User: Which surface of the DUF465 domain-containing protein does this 86-residue minibinder cover?

Target: MTAVRPSAHRIGPPVMLDDATIVRRREALEHEYGTLHDLIVKRNGIGLNPQERIALRKLEALDYLEGE

Starting binder: SVIEEARRALDAGDYERAASILDAAAKSLGKSDKLKRSGFVTHLNNMLDKIDFAKEDPENSESYLEDAREYFEQAATFLSKLEALQ

Backbone model:
């Protein structure tokens, strides 16, 4: 039996994020981890743990989505 | 194709290169509002997050890597659709 059940996709296609959601996500990350600049300085210094690397990637993505 | 190149990187275990290839291809399509606000970048970051979790928790790495591949495939499919809209 190769197909036991229909896939329950937990991971769907990319969805549009509105501006309010982007702002809220940035604010939460900055409150917990500091700014993008703070994390870049830390990365170049003592290094980042996995959670901080994740936060850095998310802040970079939010910068891209908000900027330019 | 760029997507096939990215998939070859993914299959070789070079997850950051796979994500980088897709990201570069998406940026070459321009800054459409759909791409900018689609969460495509979020999917790539979630893929890499799962890879980091797999490294931290090797006993559960298979599940994390399955999730990472699914994020990759969803992002790649979205990129193909954007290319078709050009």
């Amino acid at each position: 039996m190769t197909a036991v059940r229909p896939s329950a996709h937990r991971i769907g296609p990319p969805v549009m994020l509105d501006d309010a959601t982007i702002v809220r996500r940035r604010e939460a990350l900055e409150h917990e981890y500091g700014t993008l600049h703070d994390l870049i300085v830390k990365r170049n210094g003592i290094g980042l743990n996995p959670q901080e690397r994740i936060a850095l990637r998310k802040l970079e993505a939010l910068d891209y989505l908000e900027g330019e | 194709s760029v997507i096939e190149e990215a998939r070859r990187a993914l299959d070789a275990g070079d997850y950051e290169r796979a994500a980088s290839i897709l990201d570069a291809a998406a940026k070459s399509l321009g800054k459409s509002d759909k791409l900018k606000r689609s969460g495509f970048v979020t999917h790539l970051n979630n893929m890499l997050d799962k890879i980091d979790f797999a490294k931290e928790d090797p006993e559960n790495s298979e599940s994390y890597l399955e999730d990472a591949r699914e994020y990759f495939e969803q992002a790649a499919t979205f990129l193909s659709k954007l290319e078709a809209l050009q």

Advisor: The site combines a loop near the target's N-terminus with a helical surface bearing hydrophobic and charged side chains. All structures and effects on binding here are computed predictions, not measurements.

User: The first round is K34R+L35Q+A75Q. What happens?

Advisor: Binder Lys34 and Leu35 sit in helix 3 and Ala75 in helix 4, with no assignable contacts because the start cannot be placed reliably. The set is expected to help and becomes the incumbent. Arg34 forms a salt bridge with target Asp19, touches target Ile22 and Leu65, and hydrogen-bonds to the latter's backbone. Gln35 meets target Met16, while Gln75 has no steady partner. The helix 3 contacts may explain the gain, though no replacement is isolated.

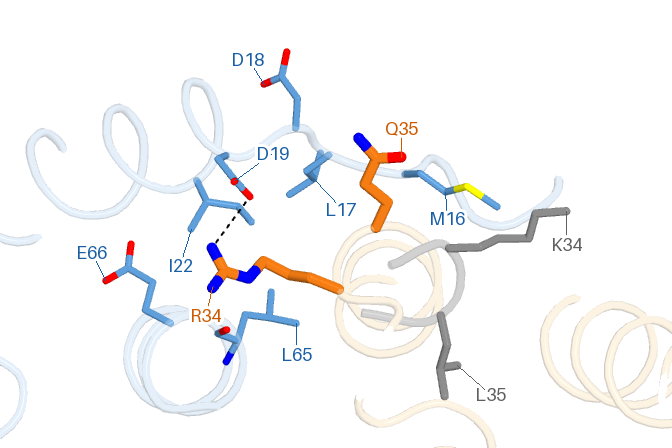
K34R+L35Q near target Met16, Asp19 and Leu65, with the old binder overlaid on the new pose, old side chains gray, new ones orange and target residues blue. In every panel, a dashed line is a polar contact in that particular model; the text goes by what most predictions agree on, which may be fewer bonds.

User: What about R34K+F53E?

Advisor: Binder Arg34 holds those contacts, and Phe53, also in helix 3, rests on target Ile54. This pair is expected to hurt badly, leaving no dependable pose. A carboxylate probably suits that hydrophobic neighbor poorly.

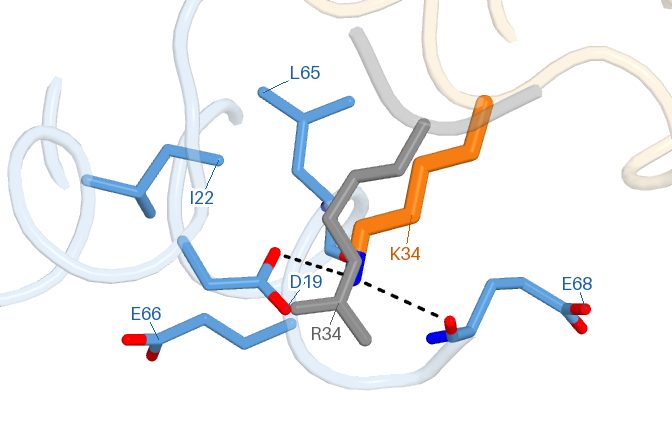
R34K near target Asp19, Ile22 and Leu65.

User: And E56V+D67E?

Advisor: Glu56 in binder helix 3 pairs with target Arg53, and Asp67 in helix 4 touches target Ile11. The replacements are expected to hurt, and placement becomes uncertain. Valine's inability to keep the salt bridge may contribute.

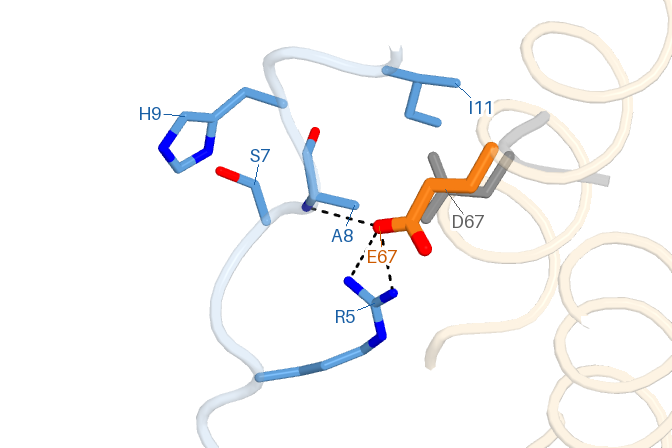
D67E near target His9 and Ile11.

User: How does R34K+Q75A fare?

Advisor: Binder Arg34 bridges to target Asp19, while Gln75 lacks a steady contact. Restoring both starting residues is expected to help, and this becomes the incumbent. Lys34 keeps the bridge, Lys31 gains target Tyr64, Val41 gains target Leu65, and His43 moves its hydrogen bond from the backbone of target Gly12 to that of Val15. Lysine thus seems acceptable, implicating F53E in round two. Only L35Q now differs from the start, so it accounts for the predicted gain so far.

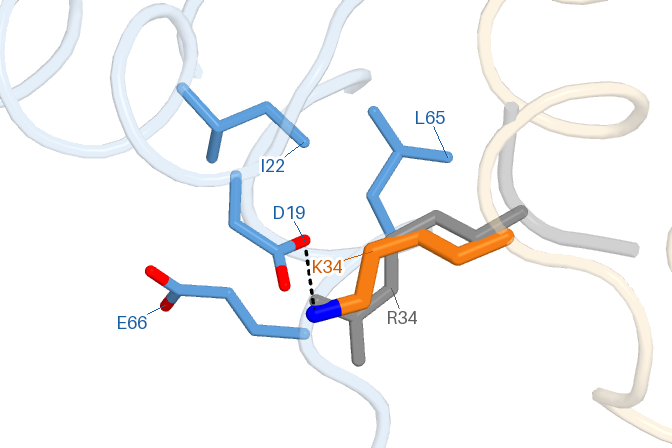
R34K beside target Asp19, Ile22 and Leu65.

User: What follows from K36Q+D52E+D67Q?

Advisor: In binder helix 3, Lys36 grazes target Met16 and Asp52 pairs with target Arg53 and Arg57; Asp67 touches target Ile11. Together these are expected to help, and all carry forward. Gln36 still grazes target Met16, Glu52 only brushes target Ile54, and Gln67 contacts target His9 and Ile11. Binder Asn45 rearranges its hydrogen bonding to target Arg57, and Asp49 gains a salt bridge with target Lys58, perhaps outweighing the lost bridges.

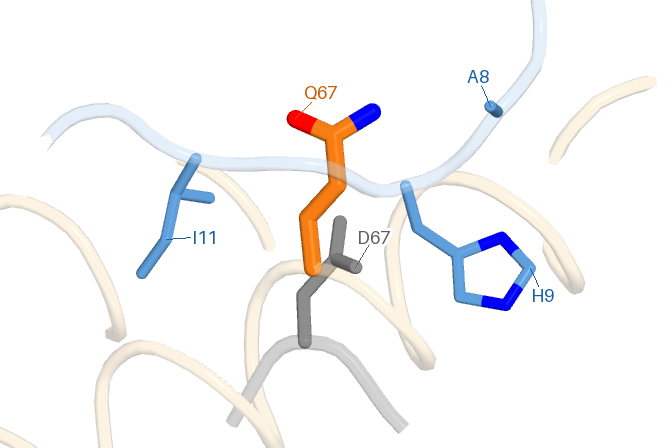
D67Q near target Ala8, His9 and Ile11.

User: What does A26Y+S63L do?

Advisor: Ala26 in binder helix 2 scarcely reaches target Tyr64, and Ser63 in helix 4 skims target His9. The change is expected to hurt. Both larger side chains make fuller contact, but binder Arg37 and Val41 lose target Tyr64, suggesting that the new packing displaces more useful interactions.

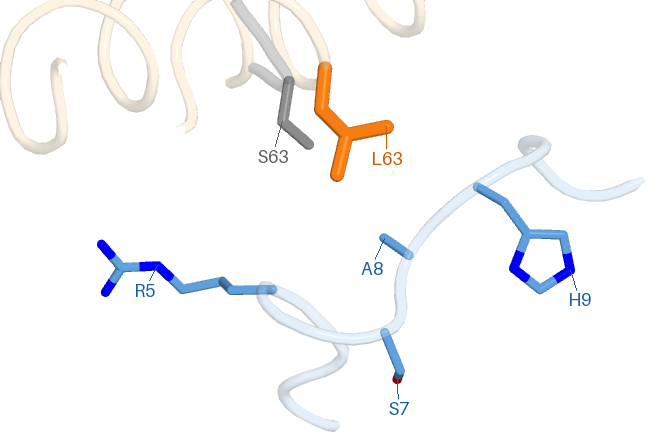
S63L near target Ala8 and His9.

User: And A26V+K31R+G39Q?

Advisor: Binder Ala26 and loop residue Lys31 adjoin target Tyr64, while Gly39 in helix 3 lightly meets target Val15 and Met16. This round is expected to hurt greatly. Val26 and Arg31 contact target Tyr64, with Arg31 also reaching target Gly67 and Glu68. Gln39 takes over binder His43's contacts with target Pro14 and the Val15 backbone, and the pose shifts. Glycine may leave room that the target loop needs.

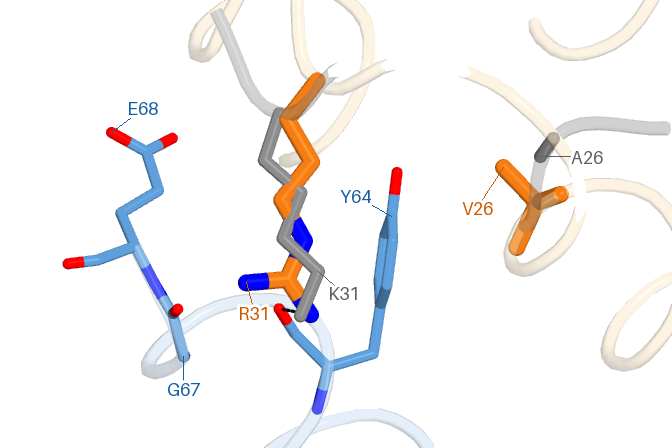
K31R+A26V near target Tyr64, Gly67 and Glu68.

User: How about Q35K+D49E?

Advisor: In binder helix 3, Gln35 brushes target Met16 and Leu17, and Asp49 bridges target Arg57 and Lys58. The pair is expected to make little difference, so the incumbent stays. Lys35 leans on target Met16, and Glu49 keeps target Lys58 while touching Ile54. Binder Glu52 gains a bridge to target Arg53, but Asn45 loses its hydrogen bonds to target Arg57, plausibly an even trade.

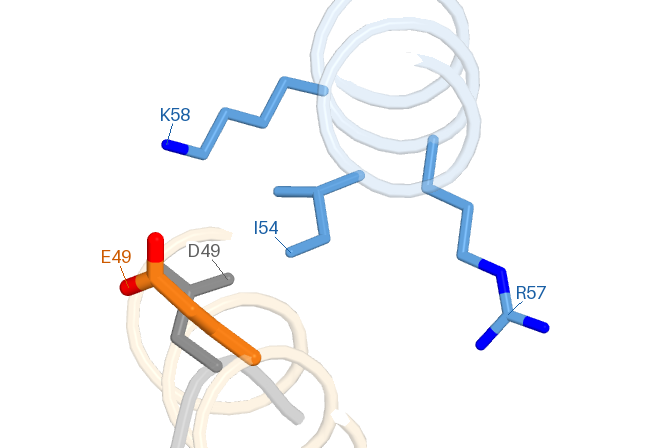
D49E near target Ile54, Arg57 and Lys58.

User: What comes of K34R+L48F?

Advisor: Binder Lys34 pairs with target Asp19, and Leu48, along the same helix, lies against target Arg57. These replacements are expected to hurt considerably. Both contacts survive, and Arg34 adds hydrogen bonds to the target backbone at Leu17 and Leu65. However, the binder moves, and its Ser38 and His43 lose their bonds to the target loop, which may matter more.

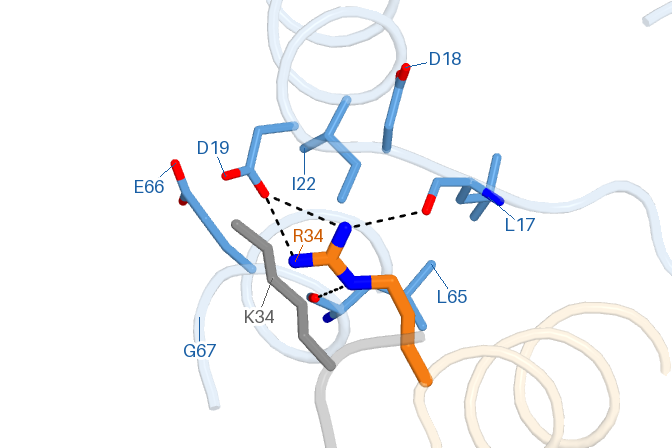
K34R near target Leu17, Asp19 and Leu65.

User: And K34R+S38M+H43I?

Advisor: Beyond Lys34's salt bridge, binder helix 3 uses Ser38 and His43 to hydrogen-bond to the target backbone at Leu17 and Val15, respectively. The combination is expected to hurt severely. Arg34 retains the bridge, Met38 contacts target Asp18, Ile22 and Leu65, and Ile43 hardly reaches target Pro14. The pose changes, bringing binder Asp23 near the like-charged target Glu60. Hydrophobic replacements probably release the loop by removing its hydrogen-bond partners.

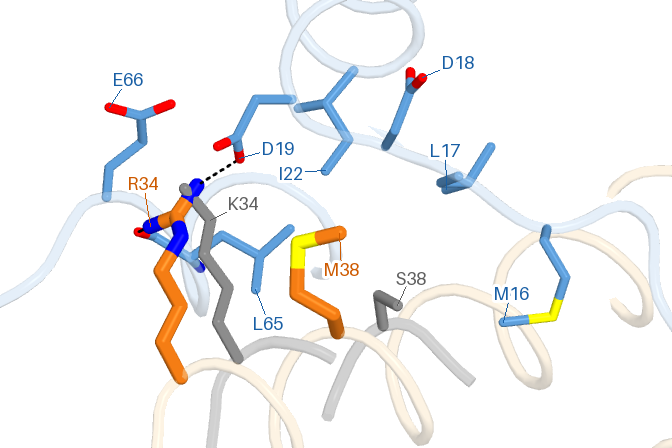
S38M+K34R near target Leu17, Asp19 and Ile22.

User: What about E66Y+Q74W in helix 4?

Advisor: Binder Glu66 skims target His9, while Gln74 contacts target Ile11 and Pro14 and bonds to the Gly12 backbone. Binding is expected to stay about level, and the incumbent remains. Tyr66 is still peripheral. Trp74 keeps the packing without the hydrogen bond, its broad ring perhaps compensating.

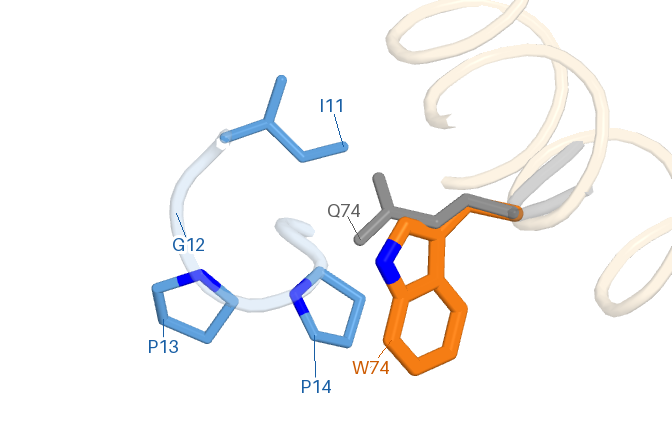
Q74W near target Ile11, Gly12 and Pro14.

User: How does K31R+R37I+E70R compare?

Advisor: Binder Lys31 touches target Tyr64. Arg37 in helix 3 lies along target Tyr64 and Leu65, bonding to the tyrosine's backbone, and Glu70 in helix 4 bonds to the backbone of target Ile11. The set is expected to hurt sharply, and no reliable arrangement emerges. Isoleucine's side chain cannot hydrogen-bond, and arginine cannot replace glutamate as an acceptor, so either loss could contribute.

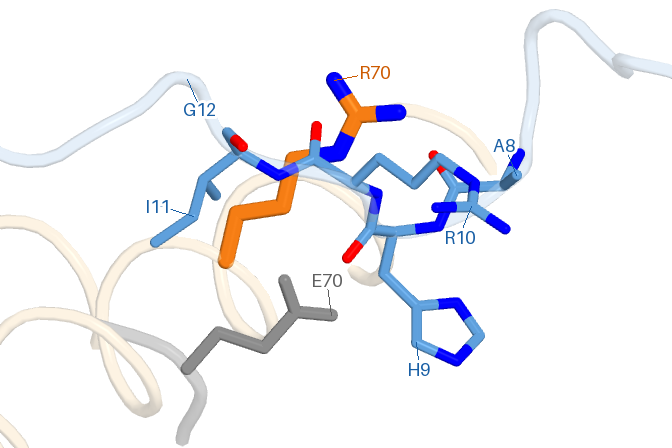
E70R near target Arg10 and Ile11, with the variant overlaid on the earlier design's pose.

User: And S38F+L48D+E66H?

Advisor: Binder Ser38 nestles against target Leu17 and Leu65, Leu48 meets target Arg57, and Glu66 grazes target His9. This is expected to hurt substantially, leaving the new contacts unresolved. Phenylalanine may crowd serine's niche, while aspartate gives up leucine's nonpolar packing.

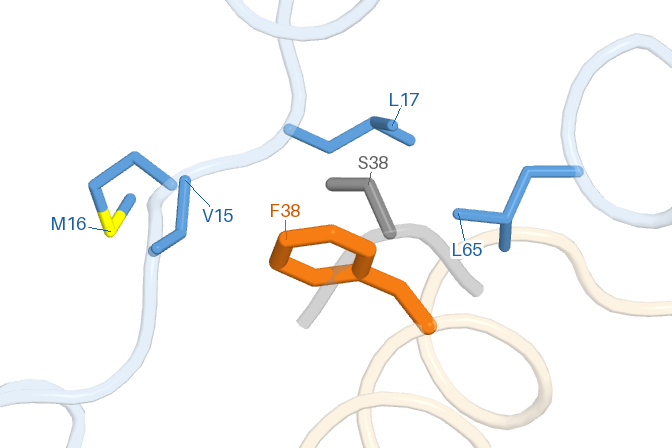
S38F near target Leu17 and Leu65.

User: What happens with H43I+Q74T?

Advisor: Binder His43 and Gln74 flank target Pro14 and bond to the target backbone at Val15 and Gly12. Replacing both is expected to hurt markedly. Ile43 still touches target Pro14, but Thr74 scarcely reaches the loop. Both bonds disappear, as does binder Glu70's bond to target Ile11. Since tryptophan is tolerated at binder position 74, lost packing there or the missing histidine seems likelier to matter than glutamine's bond.

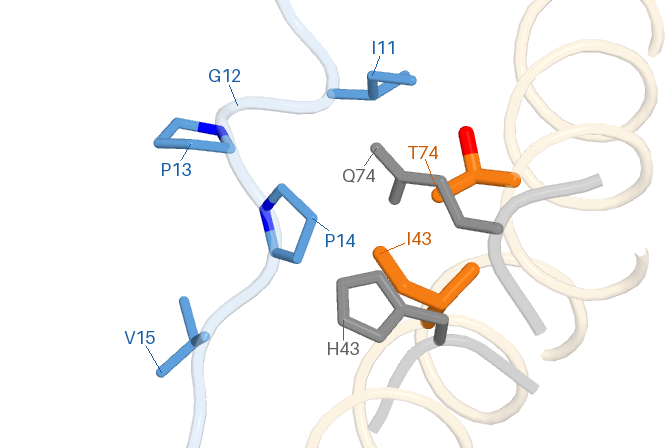
Q74T+H43I near target Ile11, Pro14 and Val15.

User: What about Q35M+Y71V?

Advisor: Binder Gln35 brushes target Met16 and Leu17, and Tyr71 in helix 4 rests against target Ile11. The pair is expected to hurt a great deal. Met35 contacts target Met16, but Val71 has no steady partner, and target Ile11 also loses Glu70's hydrogen bond and Gln74's packing. Valine is probably too short to support this part of the loop.

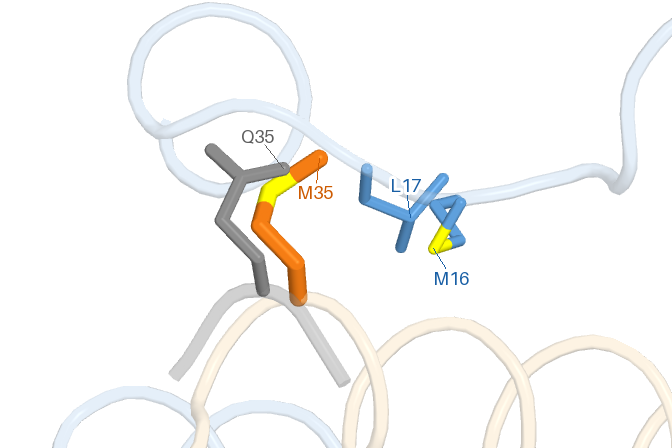
Q35M near target Met16 and Leu17.

User: And V41R+N45D+E66R?

Advisor: In binder helix 3, Val41 sits against target Ala61, Tyr64 and Leu65, and Asn45 hydrogen-bonds to target Arg57; Glu66 skims target His9. This round is expected to hurt heavily, with no trustworthy placement. A long, charged arginine on that hydrophobic patch is a plausible cause, though the replacements cannot be separated.

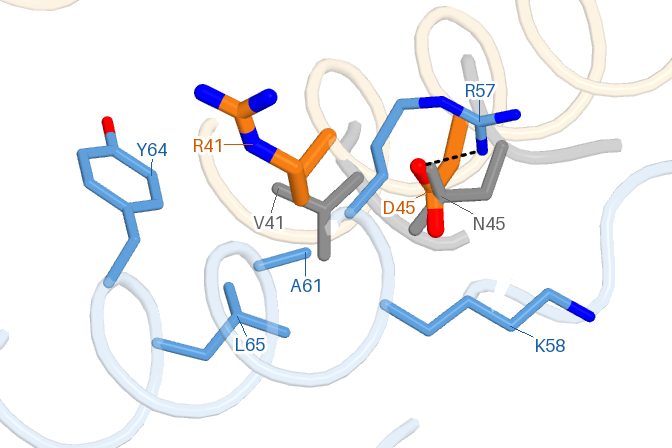
V41R+N45D near target Arg57, Ala61, Tyr64 and Leu65.

User: Which design is best overall, and what does this target want?

Advisor: The round five incumbent, carrying L35Q+K36Q+D52E+D67Q, is predicted to bind far better than the start, with a confidently modelled interface.

Final binder: SVIEEARRALDAGDYERAASILDAAAKSLGKSDKQQRSGFVTHLNNMLDKIEFAKEDPENSESYLEQAREYFEQAATFLSKLEALQ

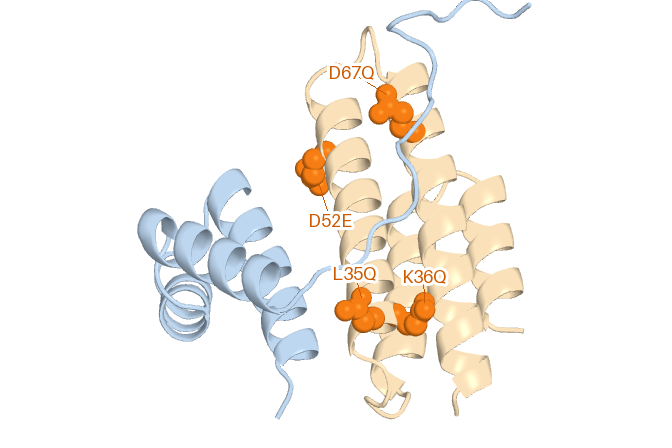
The final complex, with the target pale blue, the binder pale orange and side chains differing from the start as orange spheres.

The predictions favor a binder that holds the target loop's backbone through polar Ser38, His43 and Glu70. They also favor sizable side chains along that loop: Gln67, Tyr71 and Gln74 around target Ile11, and Phe78 against target Pro14 and Met16. Glutamine is preferred to leucine at binder position 35.

On the helical surface, they favor compact, hydrophobic Val41 beside Arg37 at target Tyr64 and Leu65, with Asn45 and Leu48 at target Arg57. Complementary charges complete the site: Lys34 for target Asp19, and an acid at position 49 for target Lys58.

Although grouped replacements leave individual causes uncertain, the predictions argue against bulk at binder positions 38 and 39, charge at 41, 48 or 53, shorter side chains at 71 and 74, and extra contacts that cost the target loop its hydrogen bonds.